# Mutating a nanobody against an excisionase

The target was an excisionase from Pseudomonadota, with this sequence: MGNASQWVLIKRFAEITGYSENAVRHKVKGGVWVEGRVWRKAPDGRIFVNVAEFERWVESEPHAAAF

The starting binder was a nanobody (VHH): QVQLVESGGGLVQPGGSLRLSCVASGFSDEGVVYLLYGWFRQAPGKEREGLSRIKLRPGSSTSYSDSVKGRFTISRDNAKNTVYLQMNSLKPEDTAVYYCARREIKADADYPSLYWGQGTQVTVSS

Here is the predicted structure of the unmutated complex.
């Protein structure tokens, strides 16, 4: 697991971003976020989300020439 | 319905200054979990170039391309729903159509949305 500022529990991620915890769980289940990059499950079953990778995912352009 | 409208372009002499405005109307910030505005430009025969970005959620930060760093400043007036690009020390190479863009994701959306303005012409010529 990386440092605490990169990987946070769902509750902390929701506090940072304004998602509800349920909305985060739906994103994890929905497959839009890449497991191991945007989120991962710890051996104890808890789910962590990477804030920087979430922001990178939002900022990625669908296509380079999106005019 | 939503729109971004740029203004403040025009003809200016080399070394001059202009301030561009991007007014966002019709947008609701409720439920927005990521919000970013950017300025881009496109000159005839060239690819569109990203110039500056201001992230408003989460947190706040700005960044600049090397081509404009030190000459251009992005800023925000939340009360007016307006993002500015202050352009100083303008050069003929800055001649282009300048575009504002908004990228967001709402908590209930699967994917981010991207919105563009129609652009404003900036011409730097003696």

Residues are numbered sequentially along each chain, without an antibody numbering scheme. All structures and outcomes here were computed rather than measured, with each effect judged by comparing how the predicted interfaces scored.

The site centered on a target helix carrying the hydrophobic F54, W57 and V58 beside the acidic E55 and E59. All three of the nanobody's binding loops, CDR1, CDR2 and CDR3, touched this helix. The binder also reached the target's I16 to Y19 stretch, along with its K27 and V32. Each mutant was built from and compared with the reference, the best design up to that point.

## 1. R103Y

The predicted effect of R103Y, in CDR3, was negative. The arginine had donated a hydrogen bond to the backbone of target V58 and lain against V58, E59 and E61. With tyrosine there, the binder could not be placed reliably. A rigid ring may have fit poorly where a flexible chain had been, and the starting design remained the reference.

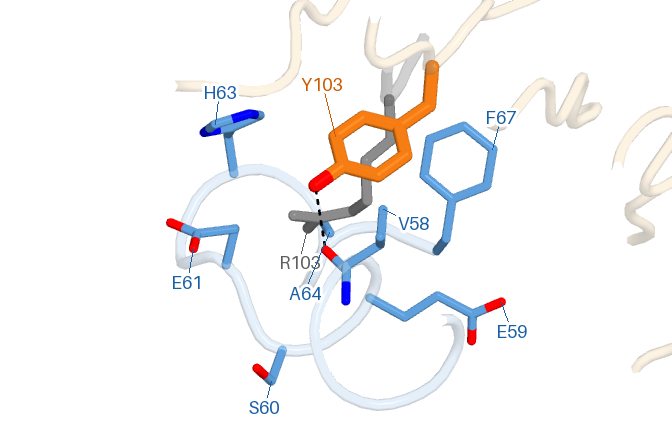
R103Y is shown with the old side chain in gray, the new one in orange, and target residues including V58, E59 and E61 in blue. Here and below, any dashes link polar atoms that lie close in one sampled model; a bond that most other predictions lack is treated as absent in the text.

## 2. V33L

V33L, in CDR1, was computed to be strongly unfavorable. The valine had nestled against target T17, G18 and Y19, whereas the leucine mutant had no dependable binding geometry. Both side chains are hydrophobic, so the likely problem was shape: leucine reaches farther and branches one carbon later. The mutation was dropped.

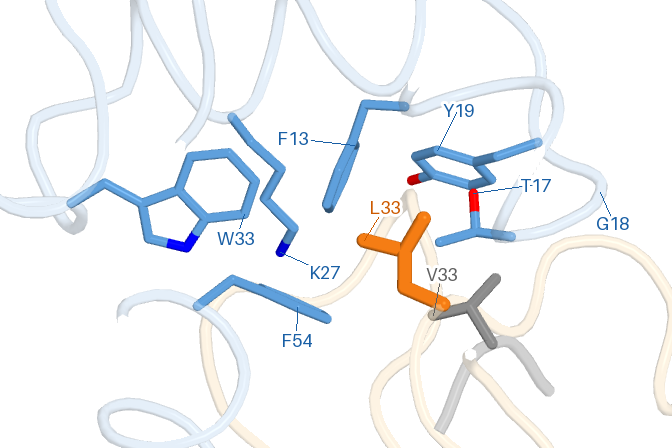
V33L appears beside target T17, G18 and Y19.

## 3. G59S

G59S, in CDR2, was essentially neutral by the score and was not kept. Neither glycine nor serine made a consistent contact with the target, which probably explains the indifference. The neighboring binder residue P58 picked up a contact with target E55, to no clear benefit.

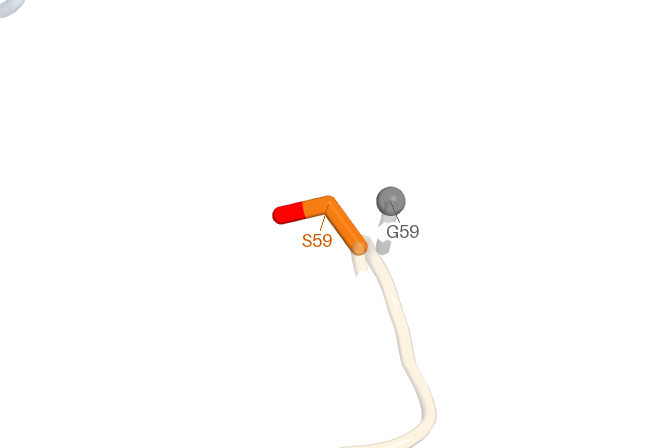
G59S is shown with no target residue near enough to draw.

## 4. Y34T, R53P and R103K

Together, Y34T, R53P and R103K were predicted to impair binding severely. In CDR1, Y34 had covered target F54, E55, V58 and E59 and hydrogen bonded to E59. That same glutamate had formed a salt bridge with R53 in CDR2 and touched R103 in CDR3.

The mutant gave no trustworthy complex and was discarded. Threonine lacks tyrosine's reach and proline cannot form a salt bridge, but the loss could not be assigned to any one change.

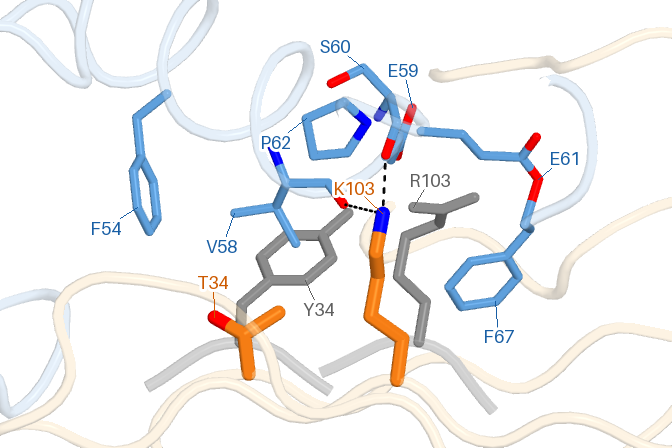
R103K and Y34T are drawn with target F54, V58, E59 and E61.

## 5. V33S, R103H and A109E

The mutant combining V33S, R103H and A109E was far inferior by the score, so the reference stood. Serine put a small polar group where valine had met target T17 to Y19, and histidine shortened the side chain facing target V58 and E59. In CDR3, A109 had bonded to target K27 through its backbone, which glutamate could in principle also do. With the binder's placement uncertain, these effects could not be separated.

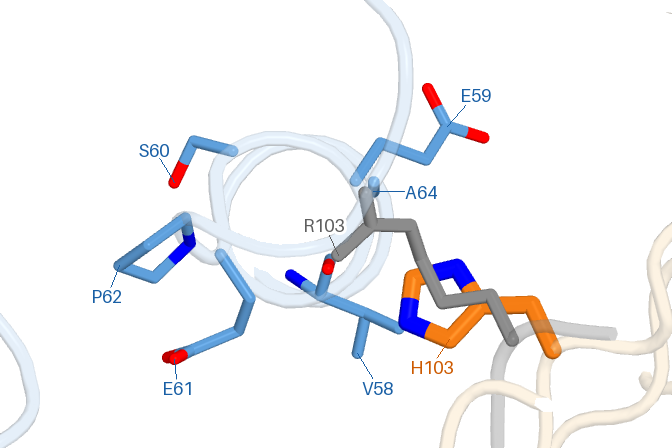
R103H is seen near target V58, E59 and E61.

## 6. L36H, R103Y and D110W

L36H, R103Y and D110W had a strongly negative predicted effect and were rejected. L36 in CDR1 had rested on target E59, as had R103, while the backbone of D110 in CDR3 had bonded to target K27. All three positions now carried rings, and no reliable arrangement emerged. R103Y had been less damaging alone, suggesting that at least one of its companions added to the cost.

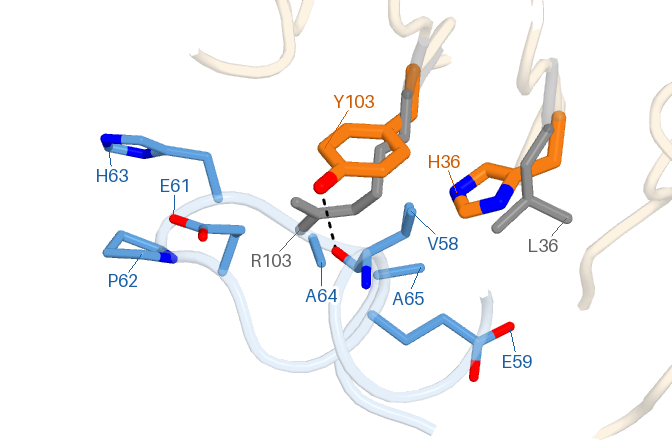
R103Y and L36H are shown with target V58, E59, E61 and nearby residues.

## 7. V32Q, V33L and P112W

The set V32Q, V33L and P112W was computed to be highly unfavorable. The binder's V32, in CDR1, had only grazed target T17, while P112 in CDR3 had sat against target W57 and V58. The mutant could not be positioned with confidence and was set aside. V33L alone could account for a loss this large, so little was learned about the other two mutations.

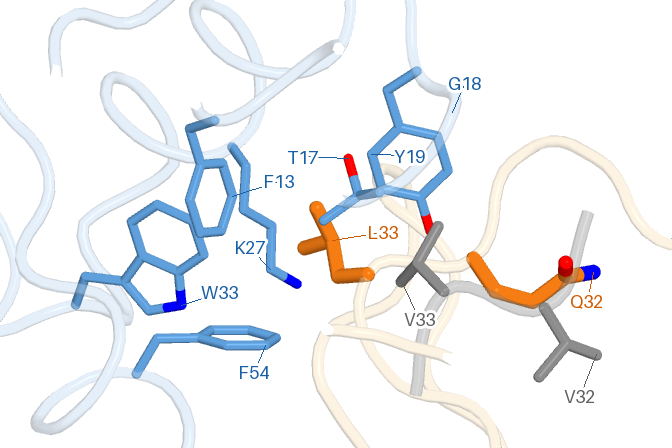
V33L and V32Q appear with target T17, G18 and Y19.

## 8. Y34W, K55R and D110G

A large loss of binding was predicted for Y34W, K55R and D110G, and none was kept. Tryptophan added bulk against the target helix and lacked the hydroxyl that tyrosine could offer target E59. Arginine preserved the charge of K55, the CDR2 partner of target E55, but changed its shape. Glycine may have loosened the backbone that bonded to target K27. These remained guesses, since the modelled complex was unreliable.

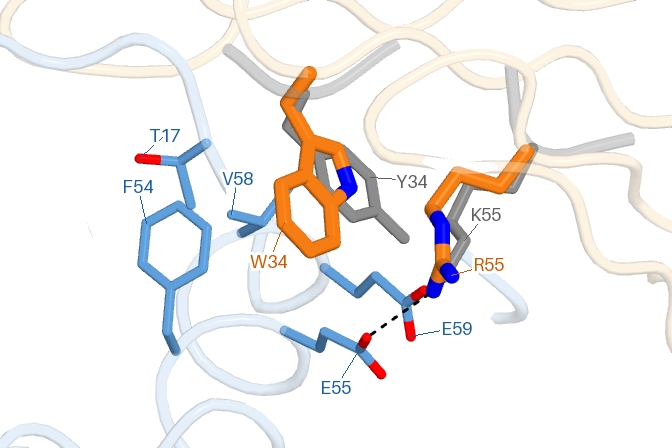
Y34W and K55R are drawn beside target F54, E55, V58 and E59.

## 9. A107E

A107E, in CDR3, was predicted to improve binding. Alanine had only brushed target Y19 and A23. The longer glutamate lay against Y19 and formed hydrogen bonds with both the backbone and the side chain of target S20, and the binder shifted on the target.

A carboxylate is a good acceptor for backbone amides and serine hydroxyls, so the gain plausibly came from reaching polar groups that alanine could not use. This mutant became the reference.

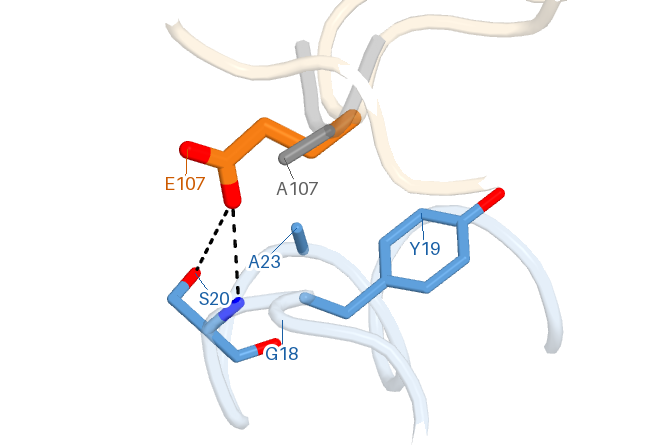
A107E is shown with target G18, Y19, S20 and A23.

## 10. A109W

The predicted effect of A109W, also in CDR3, was positive. Alanine and tryptophan made the same backbone hydrogen bond to target K27, and the large ring found no new partner on the target. The contacts therefore did not explain the gain. A109W joined A107E in the reference.

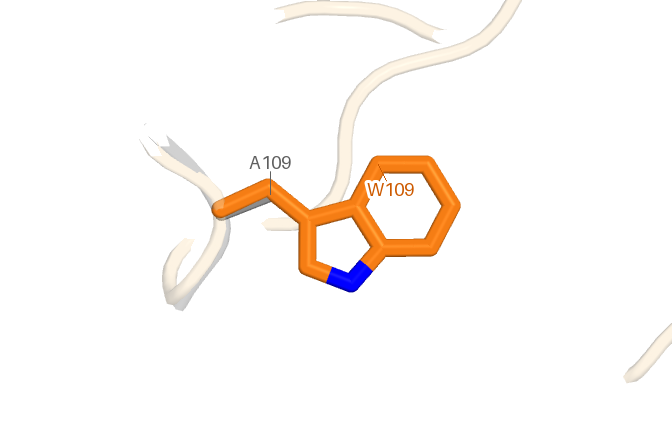
A109W is pictured without target residues, as none was close enough to draw.

## 11. V32I, R103L and I105L

With V32I, R103L and I105L, the design was superior by the score. At binder position 32, isoleucine skimmed target T17 just as valine had. R103 had been hydrogen bonding to the backbone of target V58 and E61; leucine gave up those bonds and settled against A64 and F67, near the end of the target chain. In CDR3, I105 had touched target W57 and V58, whereas L105 touched F54 and W57.

Elsewhere, binder P58 gained a contact with target E55, and binder P112 lost one with target W57. The new hydrophobic packing may have outweighed the lost hydrogen bonds, although no mutation was tested alone. All three were carried forward.

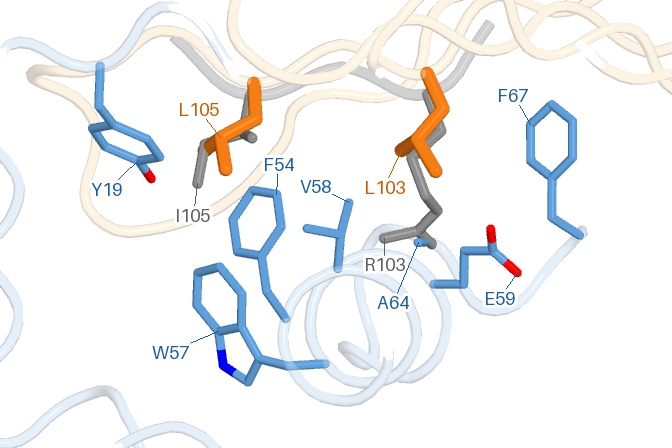
R103L and I105L appear among target F54, W57, V58, A64 and F67.

## 12. Y34H, D110W and P112T

Y34H, D110W and P112T were computed to be very unfavorable as a group, leaving the reference unchanged. Histidine was perhaps too short to reproduce tyrosine's bond to target E59. P112 by now lay against target V58, E61 and H63, with a backbone hydrogen bond to H63, and threonine removed its rigid ring. Tryptophan added bulk where the binder's backbone met target K27. No convincing complex was available to show which change mattered most.

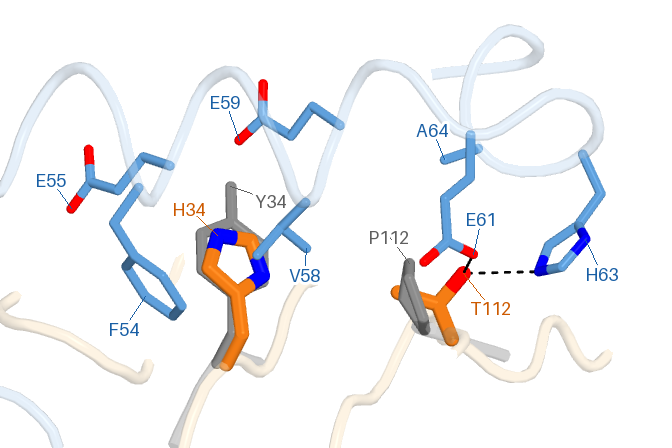
P112T and Y34H are drawn with target F54, V58, E59, E61 and H63.

## 13. L36W

L36W, in CDR1, was predicted to impair binding. In the reference, the leucine touched target F67. Tryptophan instead made a hydrogen bond to target E59, and binder residues A101, L103 and L114 all lost their contacts with F67.

The larger ring seems to have displaced the phenylalanine from a hydrophobic cluster, a cost that the new hydrogen bond did not repay. Leucine stayed.

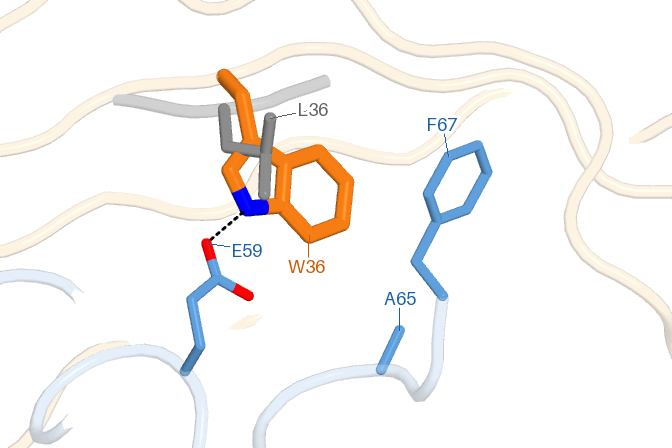
L36W is shown beside target E59, A65 and F67.

## 14. Y34W, R53S and D110S

By the score, the mutant carrying Y34W, R53S and D110S was markedly inferior, and it was not adopted. W34 covered the same target residues as tyrosine but lost the hydrogen bond to E59. S53 gave up both the salt bridge to E59 and a contact with target F67, while S110 retained the backbone bond to target K27. Binder L103 gained a contact with E59, and binder P58 lost its contact with target E55.

Stripping two polar partners from target E59 was a plausible cause, though the mutations were not tested separately.

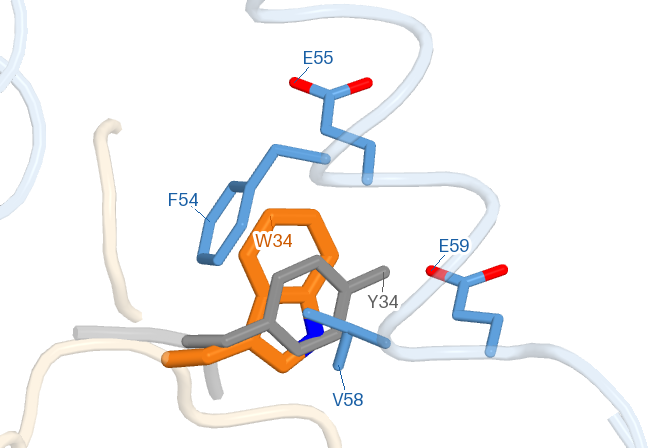
Y34W is seen against target F54, E55, V58 and E59.

## 15. L114I

L114I, in CDR3, left predicted binding about the same. Both isomers touched target F67, suggesting that this position tolerated either branching pattern. Binder L103 added a contact with target E59 while binder P58 lost one with target E55. The reference kept its leucine.

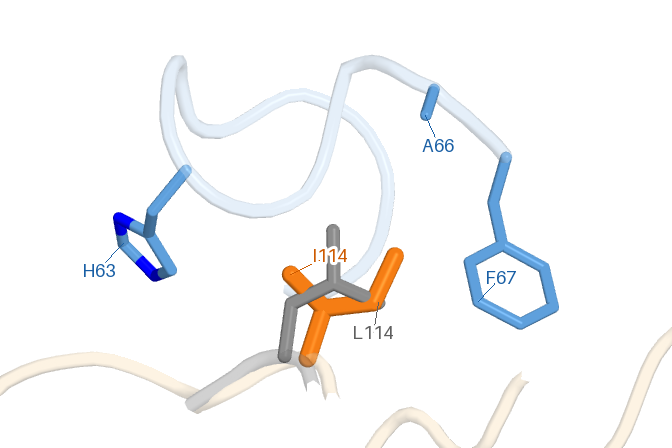
L114I appears with target H63, A66 and F67.

## 16. R53K

The computed effect of R53K, in CDR2, was negligible. Lysine preserved the salt bridge to target E59 but not arginine's contact with target F67, and binder L103 gained contacts with target V58 and E59. Positive charge thus appeared to matter more here than the exact side chain. Arginine was retained.

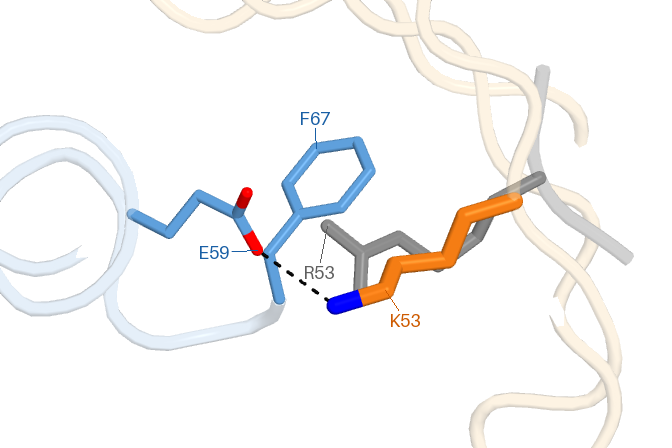
R53K is drawn with target E59 and F67.

## The final design

The best design overall was mutant 11, which carried V32I, R103L, I105L, A107E and A109W. It was far superior to the starting nanobody by the score, and its interface was predicted with confidence.

Its sequence was: QVQLVESGGGLVQPGGSLRLSCVASGFSDEGIVYLLYGWFRQAPGKEREGLSRIKLRPGSSTSYSDSVKGRFTISRDNAKNTVYLQMNSLKPEDTAVYYCARLELKEDWDYPSLYWGQGTQVTVSS

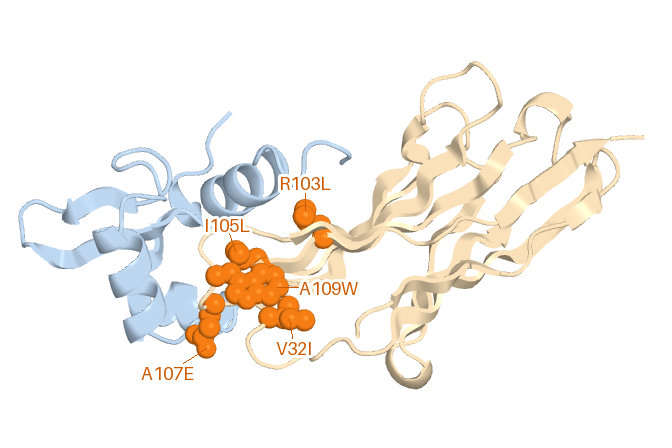
The final complex is shown with the target in pale blue, the binder in pale orange, and the side chains that differ from the start as orange spheres.

## What this target wants from a binder

The predictions favored polar partners for the acidic side of the target helix. Binder Y34 supplied both a ring and a hydrogen bond to target E59, either arginine or lysine at binder position 53 paired with E59, and binder K55 paired with target E55. At the target's T17 to S20 stretch, the preferred binder residues were a compact valine at 33 and a glutamate at 107 that could reach S20.

Elsewhere, the favored design relied on hydrophobic packing. Binder L105 and P112 covered target F54, W57 and V58, while binder L36, A101, L103, L114 and the framework residue F40 gathered around target F67. Isoleucine served about as well at 114. Binder positions 109 and 110 held target K27 through their backbones, and tryptophan was preferred to alanine at 109 for reasons that stayed unclear.

The predictions argued against leucine at binder position 33, tryptophan at 36 and tyrosine at 103, each of which was unfavorable alone. Every mutant that replaced Y34 also fared badly, although always alongside other changes. Overall, they favored a binder that keeps target E59 paired, reaches S20, and surrounds F67 without crowding it.